# Side-chain changes in a minibinder against a PepSY-like protein

The target was a beta-lactamase-inhibitor-like PepSY-like domain-containing protein from Chitinophagaceae.

Target sequence: MKKFIFILSSLLLSFSLFARDPDENLIKVFSSSFPKAEQVHWYEMPKAWVVNFVADGIRSRVVYLKDGKATEFTRYYFEQSLPFVIRSKVKEAYPNKNIFGVTEVSILMETGASQLEYHIKLEDVKSWLTVKSDTDGNLTIEEKYKKVQ

Starting binder: MSEEEKAEKLFEKLKEFAKKNNLPESSVFYLMYLLGAITKEELIEAVKEWAEVNGFYGLVPLTPKAMIQLPLNEKGEWEGKLKTDVEKEEDE

Computed backbone of the complex, before any changes:
């Protein structure tokens, strides 16, 4: 729809989100890291580039600083790909809720270390919940909604 | 003024309103919808695109009484669902 495309483009531009390709150097850095990436879409932000793509059937996202350094790597998947320790802790804490998605976030530090966290999306017939986990399965509630009757 | 120009000006006013009231950026799309400037389908698609760029998936807050649920289906595609009969729960 021409009207919707114009409105969406205007709204994204107002948030300083620009759908466009970066320079050749960054594309080469990305292609070296993800040579089999599919459905690649680039967005420019004020201080970063964001690339969304699919790798090995997993929807993924990387944030690059303008100098080409990756700072964040995100993967989106179902419960079956959640590490066993974390899945077990979540099932123990919320035995009557269903996982409807997982967001895995790697924060890449200058030291070469990475901080890995998991955002587990849970639901039942009356409620929706997001729980954050570290790699040891220590859970923190982030967001809760319940159905109002 | 064209309908597109009216929508663009309304969006800019709502963006400033949201900033001043500490509402999330996603709320601006919902306010546009409530005022009739975009449809429900356009709201869901706009929030999906915004969420994909910003890395927000699962539950996208709109207001304390509304959110968009973004489950990943079996084909790896996001499906947007607007939930308006909800209440955000505060930490105790």
């Amino acid at each position: 729809m021409k009207k919707f495309i114009f409105i969406l483009s205007s709204l994204l531009l107002s948030f300083s989100l620009f759908a466009r390709d970066p320079d050749e150097n960054l594309i080469k850095v990305f292609s070296s890291s993800f040579p089999k990436a599919e459905q690649v879409h680039w967005y420019e932000m004020p201080k970063a580039w964001v690339v969304n793509f699919v790798a090995d059937g997993i929807r993924s996202r990387v944030v690059y600083l303008k100098d080409g350094k990756a700072t964040e790597f995100t993967r989106y998947y179902f419960e079956q790909s959640l590490p066993f320790v974390i899945r077990s802790k979540v099932k123990e804490a919320y035995p009557n809720k269903n996982i409807f998605g997982v967001t895995e976030v790697s924060i890449l530090m200058e030291t070469g270390a990475s901080q890995l966290e998991y955002h587990i999306k849970l639901e039942d017939v009356k409620s929706w919940l997001t729980v954050k986990s570290d790699t040891d399965g220590n859970l923190t509630i982030e967001e809760k909604y319940k159905k109002v009757q | 003024m064209s309908e597109e120009e009216k929508a663009e000006k309304l969006f800019e006013k709502l963006k400033e309103f949201a900033k001043k009231n500490n509402l999330p950026e996603s709320s601006v799309f919902y306010l546009m919808y409530l005022l009739g400037a975009i449809t429900k389908e356009e709201l869901i698609e706009a929030v999906k695109e915004w969420a994909e760029v910003n890395g927000f998936y699962g539950l996208v807050p709109l207001t304390p009484k509304a959110m968009i649920q973004l489950p990943l289906n079996e084909k790896g595609e996001w499906e947007g669902k607007l939930k308006t009969d909800v209440e955000k729960e505060e930490d105790e």

All structures and effects described here are model predictions, and none was checked by experiment.

## The binder's helices, strands and connecting loops

The first step, T63→A, had a neutral predicted effect. This threonine, in the binder's first strand, had only grazed target Y145, and alanine made no lasting contact, so the hydroxyl group probably contributed little. The starting design remained the parent, the best design so far and the basis for the next step.

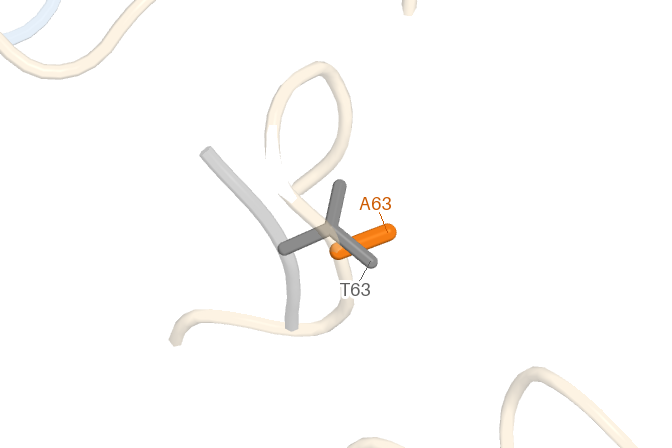
T63→A, with no target residue near enough to draw; close-ups show old side chains in gray, new ones in orange and target residues in blue. Dashes in these pictures mark polar contacts in a single prediction; the text goes by what most predictions agree on, which may be fewer bonds.

E4→F was expected neither to help nor to hurt, and was not kept. In the binder's first helix, E4 had rested against target F6. The phenylalanine reached both F6 and S10 on the target, while binder E8 lost its contact with S10. The ring may simply have traded one helical contact for another.

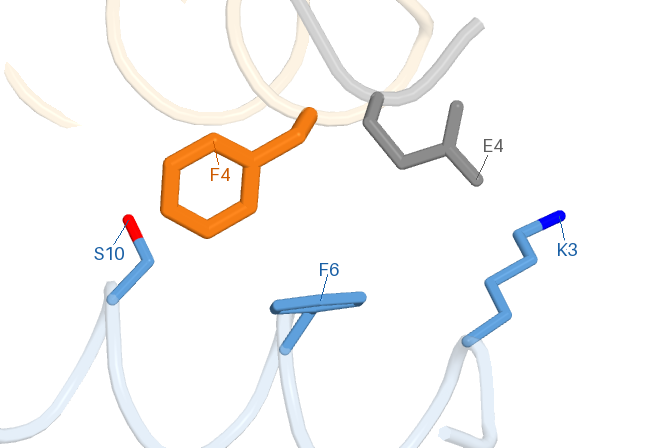
E4→F beside target K3, F6 and S10.

With A66→L/V86→Y, the design was far less likely to bind, by the model, and the pair was discarded. In the binder's second strand, A66 had only brushed target Y145, and leucine found no stable partner. In the fourth strand, V86 had lain against target W128 and Y145, whereas tyrosine retained only W128. Binder Q69 also lost its hydrogen bond to target E123, L72 its contact with target Y77, and E89 its salt bridge to target K144. Added bulk may have displaced the strands, although neither change was tried alone.

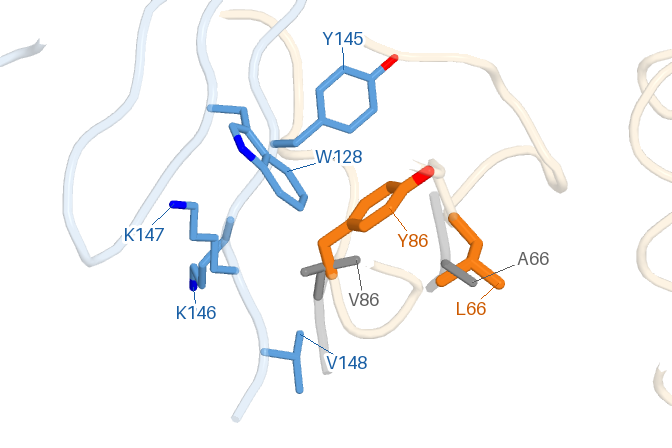
A66→L/V86→Y with target W128, Y145 and neighboring residues.

The predicted effect of W78→E was negative, so the parent stood. The tryptophan, in a binder loop, had leaned on target Y76, and glutamate did not replace that contact. Binder L72 also let go of target Y77. A new salt bridge between binder E52 and target R59 did not compensate, suggesting that this pair of tyrosines was better served by a broad aromatic surface than by a carboxylate.

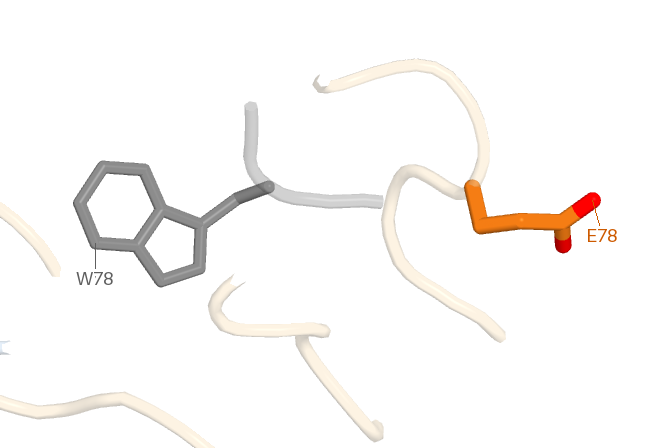
W78→E, with the old binder overlaid on the new pose and no target residue within drawing range.

N54→Y left the design about as likely to bind, by the model, and was not adopted. The asparagine, in the binder's third helix, had sat at the fringe of target L17, M45 and R61. Tyrosine made fuller contact with L17 and M45, as a large ring can with nonpolar side chains, but the contacts did not explain why this brought no benefit.

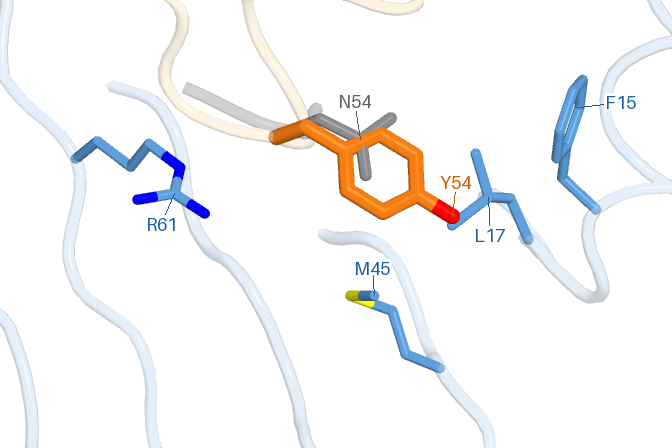
N54→Y near target F15, L17, M45 and R61.

E52→H/V53→E, in the same helix, was expected to hurt severely and was dropped. Binder V53 had nestled against target L17 and Y43, with a backbone hydrogen bond to target R61, while E52 had lain loosely near target N52, R59 and R61. The variant could not be placed reliably on the target, so its contacts were unknown. Charging a nonpolar contact and removing an acid near two arginines were both plausible causes.

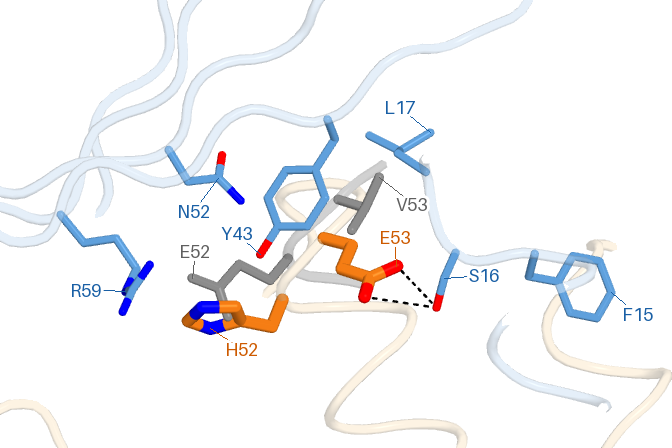
E52→H/V53→E with target L17, Y43, N52 and R59 among the residues drawn.

By the model, G58→E made the design less likely to bind, and glycine was retained. This binder loop position had scarcely met target F100 and K121. Glutamate touched K121 without forming a salt bridge, and binder Q69 lost its packing against target F100 and W128 and its hydrogen bond to target E123. A side chain here may have crowded the loop or restricted its backbone, disturbing the strand nearby.

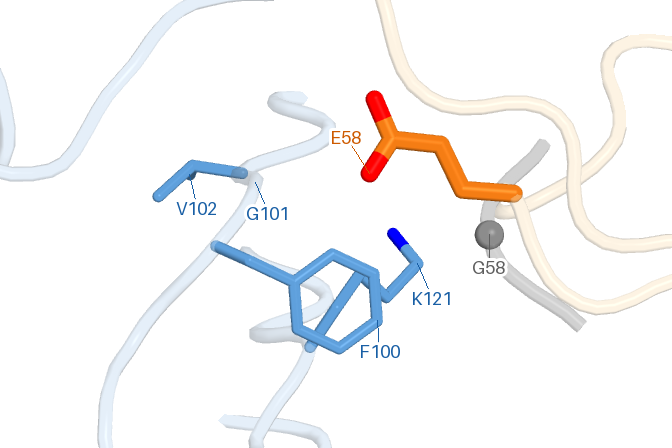
G58→E beside target F100, G101, V102 and K121.

## Contacts with the target's N-terminal helix and C-terminal segment

F11→Y had no clear predicted effect and was set aside. From the binder's first helix, F11 had contacted target L11, S14 and F15, but tyrosine kept only L11. Hydrogen bonds from binder E12 and K15 to target S14 disappeared, while binder A7 and T39 gained contacts with target I7 and F4, respectively. The helices seemed able to settle in a different arrangement at little cost.

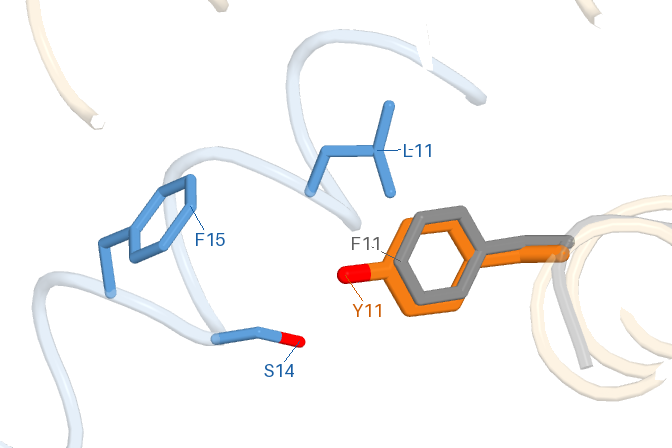
F11→Y facing target L11, S14 and F15.

For D85→Y the predicted effect was neutral, and the parent was unchanged. Both residues, in a binder loop, made the same backbone hydrogen bond with target V148, an interaction that needs no particular side chain. The tyrosine also touched target Q149, a gain perhaps offset by the loss of contact between binder V86 and target Y145.

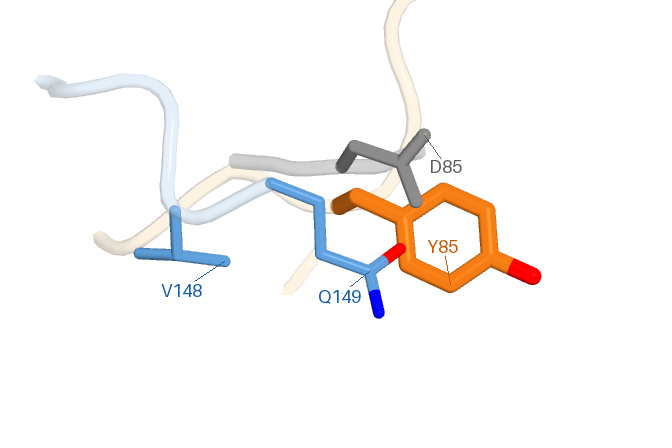
D85→Y next to target V148 and Q149.

E8→Q was expected to make little difference and was not carried forward. Glutamine preserved this first-helix position's contact with target S10 and added a hydrogen bond to target S14. A bond between exposed polar groups must compete with water, which may explain the absence of a gain.

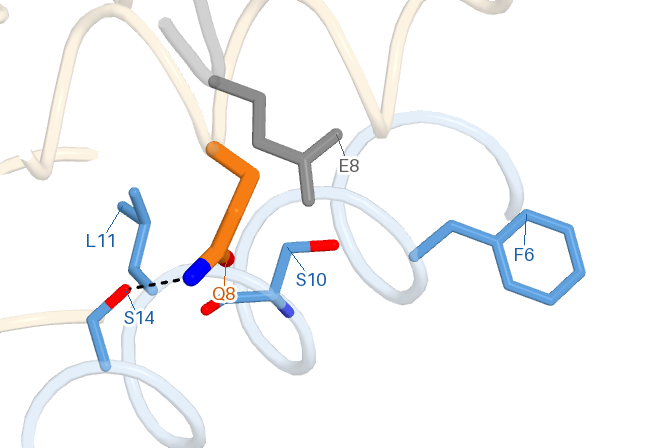
E8→Q alongside target F6, S10, L11 and S14.

K83→P had a strongly negative predicted effect and was rejected. The lysine, in the binder's third strand, had lain against target W128, and proline lost that contact. Binder T84 picked up target W128 and K147, but the salt bridge from binder E89 to target K144 broke, as did the distant hydrogen bond from binder E12 to target S14. Proline lacks a backbone NH and fits poorly in strands, so the damage probably extended beyond one side chain.

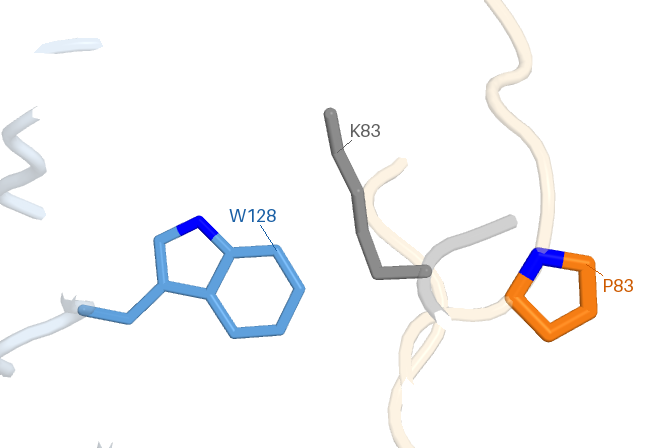
K83→P beside target W128.

The design with N54→S/E89→F was, by the model, no more or less likely to bind, and the parent stayed. Serine gave position 54 a backbone hydrogen bond to target R61. Near the binder's C-terminus, phenylalanine gave up the salt bridge to target K144 but kept the backbone hydrogen bond to it and the packing against target K144 and K146. The charge at position 89 thus appeared dispensable, at least in this pairing.

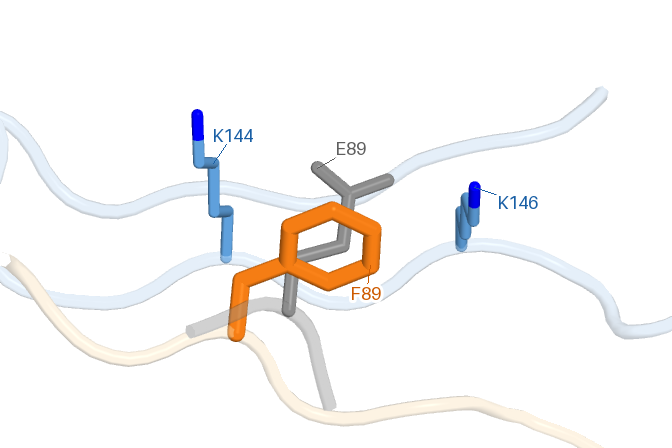
E89→F with target K144 and K146.

## Around the target's Y76–F78 segment

E74→K/K88→Y was expected to hurt and was not kept. At binder loop position 74, lysine made firmer contact with target F78 than glutamate had. In the fourth strand, tyrosine preserved the contact of K88 with target Y145 but could not reproduce its salt bridge to target E143. Binder L72 also parted from target Y77. The lost charge pair was a plausible cause, though the two changes were not separated.

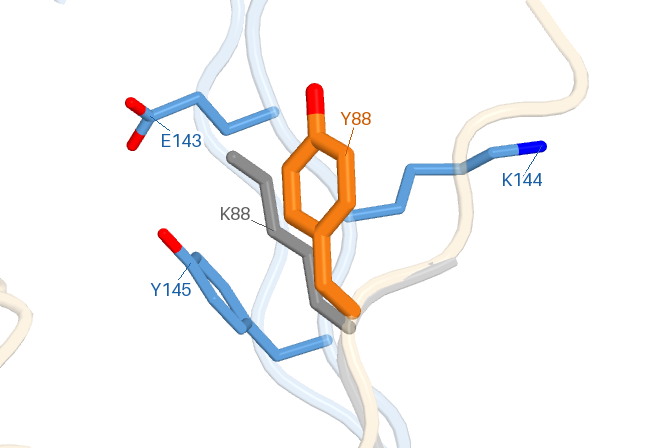
K88→Y near target E143, K144 and Y145.

For G55→W/E74→D, the predicted effect was negative, leaving the parent in place. Binder G55, just after the third helix, had made only glancing contact with target R61 and Y76. Tryptophan reached target R61, T74 and V105, while the shorter acid at position 74 had no persistent partner. The added contacts did not account for the result. Replacing glycine may have strained the loop, but a cost from the aspartate could not be excluded.

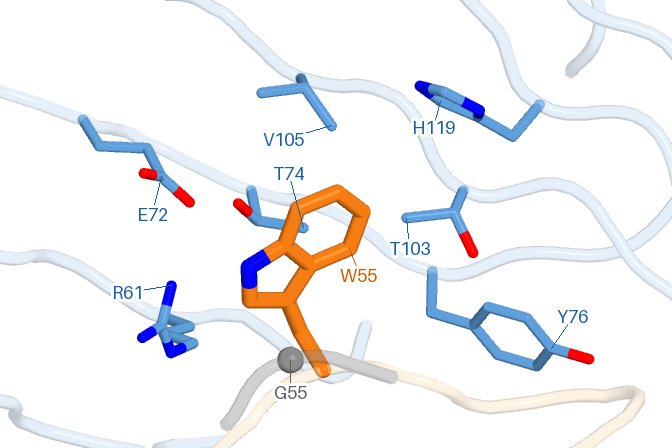
G55→W among target residues including R61, T74, Y76 and V105.

F11→I/Y57→D made the design more likely to bind, by the model, and it became the new parent. Isoleucine kept contact with target L11 and exchanged target S14 and F15 for S10, while binder A7 and A37 gained contacts with target I7. In the loop, Y57 had touched target Y76 and made a backbone hydrogen bond to target K121. Aspartate still touched Y76, but formed a salt bridge with K121 and a hydrogen bond with target T103. A short carboxylate seemed well matched to this lysine and hydroxyl, although the benefit could not be assigned to either change alone.

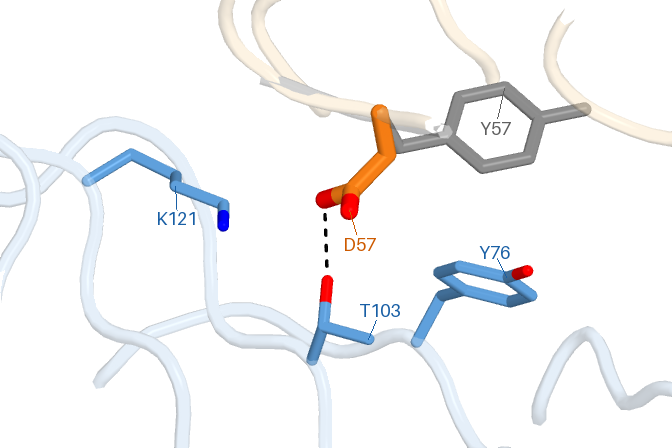
Y57→D with target Y76, T103 and K121.

On this parent, L72→V had a positive predicted effect and was carried forward in turn. Like leucine, valine at this binder loop position lay against target Y76 and Y77 and made a backbone hydrogen bond with target F100. It also reached target G101, and binder I38 gained contact with target L11. The shorter, branched side chain may have let the loop sit more snugly.

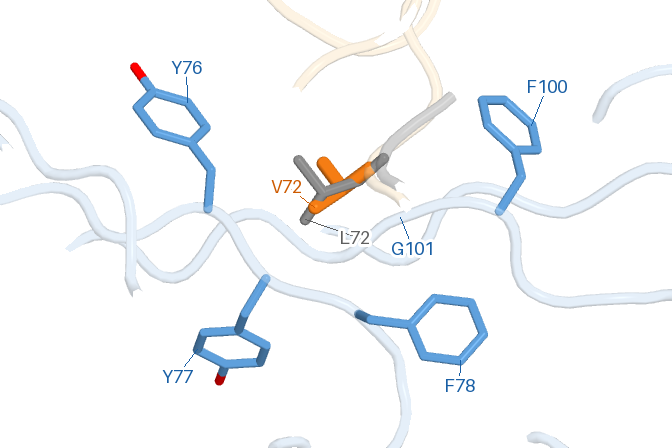
L72→V beside target Y76, Y77, F78, F100 and G101.

N73→G was expected to hurt greatly, and the parent was retained. The asparagine had only skimmed target F78, and glycine remained similarly marginal. Elsewhere, binder D57 lost its hydrogen bond to target T103, and binder E52 shifted its backbone hydrogen bond from target R61 to N52. Direct contacts did not explain so large an effect; glycine may have loosened the loop that positioned binder V72.

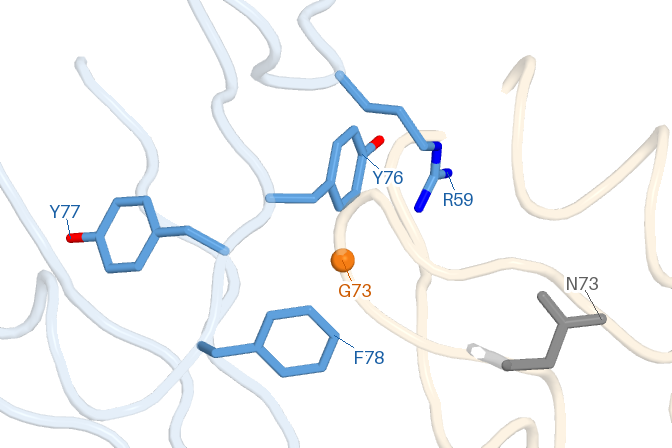
N73→G near target R59, Y76, Y77 and F78, with the old binder overlaid on the new pose.

## The interface as a whole

The best design carried F11→I/Y57→D/L72→V. By the model, it was far more likely to bind than the starting design, and its interface was predicted with confidence.

Final binder: MSEEEKAEKLIEKLKEFAKKNNLPESSVFYLMYLLGAITKEELIEAVKEWAEVNGFDGLVPLTPKAMIQLPVNEKGEWEGKLKTDVEKEEDE

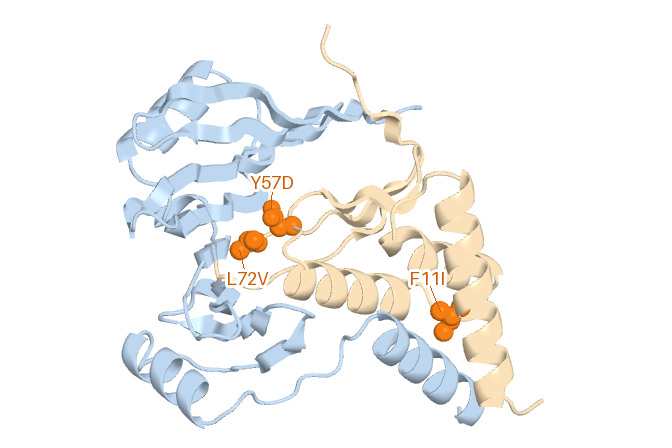
The final complex, with the target pale blue, the binder pale orange and side chains that differ from the start as orange spheres.

The predictions favored nonpolar cover for the target's N-terminal helix, with binder I11, V28, F29, M32, I38 and W50 against target L11 and F15. Binder V53 continued this surface onto target L17 and Y43. Near target Y76, they favored compact valine at binder position 72 and aromatic W78, along with aspartate at 57, tried only together with I11, facing target T103 and K121.

Target F100, W128 and Y145 formed an aromatic platform for binder L59, M67, Q69, K83 and V86, with Q69 also hydrogen-bonding to target E123. Binder residues 85, 87 and 89 paired with the target's C-terminal backbone, and K88 supplied a positive charge for target E143.

The predictions argued against proline at binder position 83, glycine at 73 and glutamate at 58 or 78. Less certainly, because the changes came in pairs, they disfavored added bulk at 55, 66 or 86, an acid at 53, and replacement of E52, E74 or K88. Aromatic rings at 4, 54 or 85 added contacts without predicted gain, so the favored binder matched the target's local shape and charge while preserving its own loops and strands.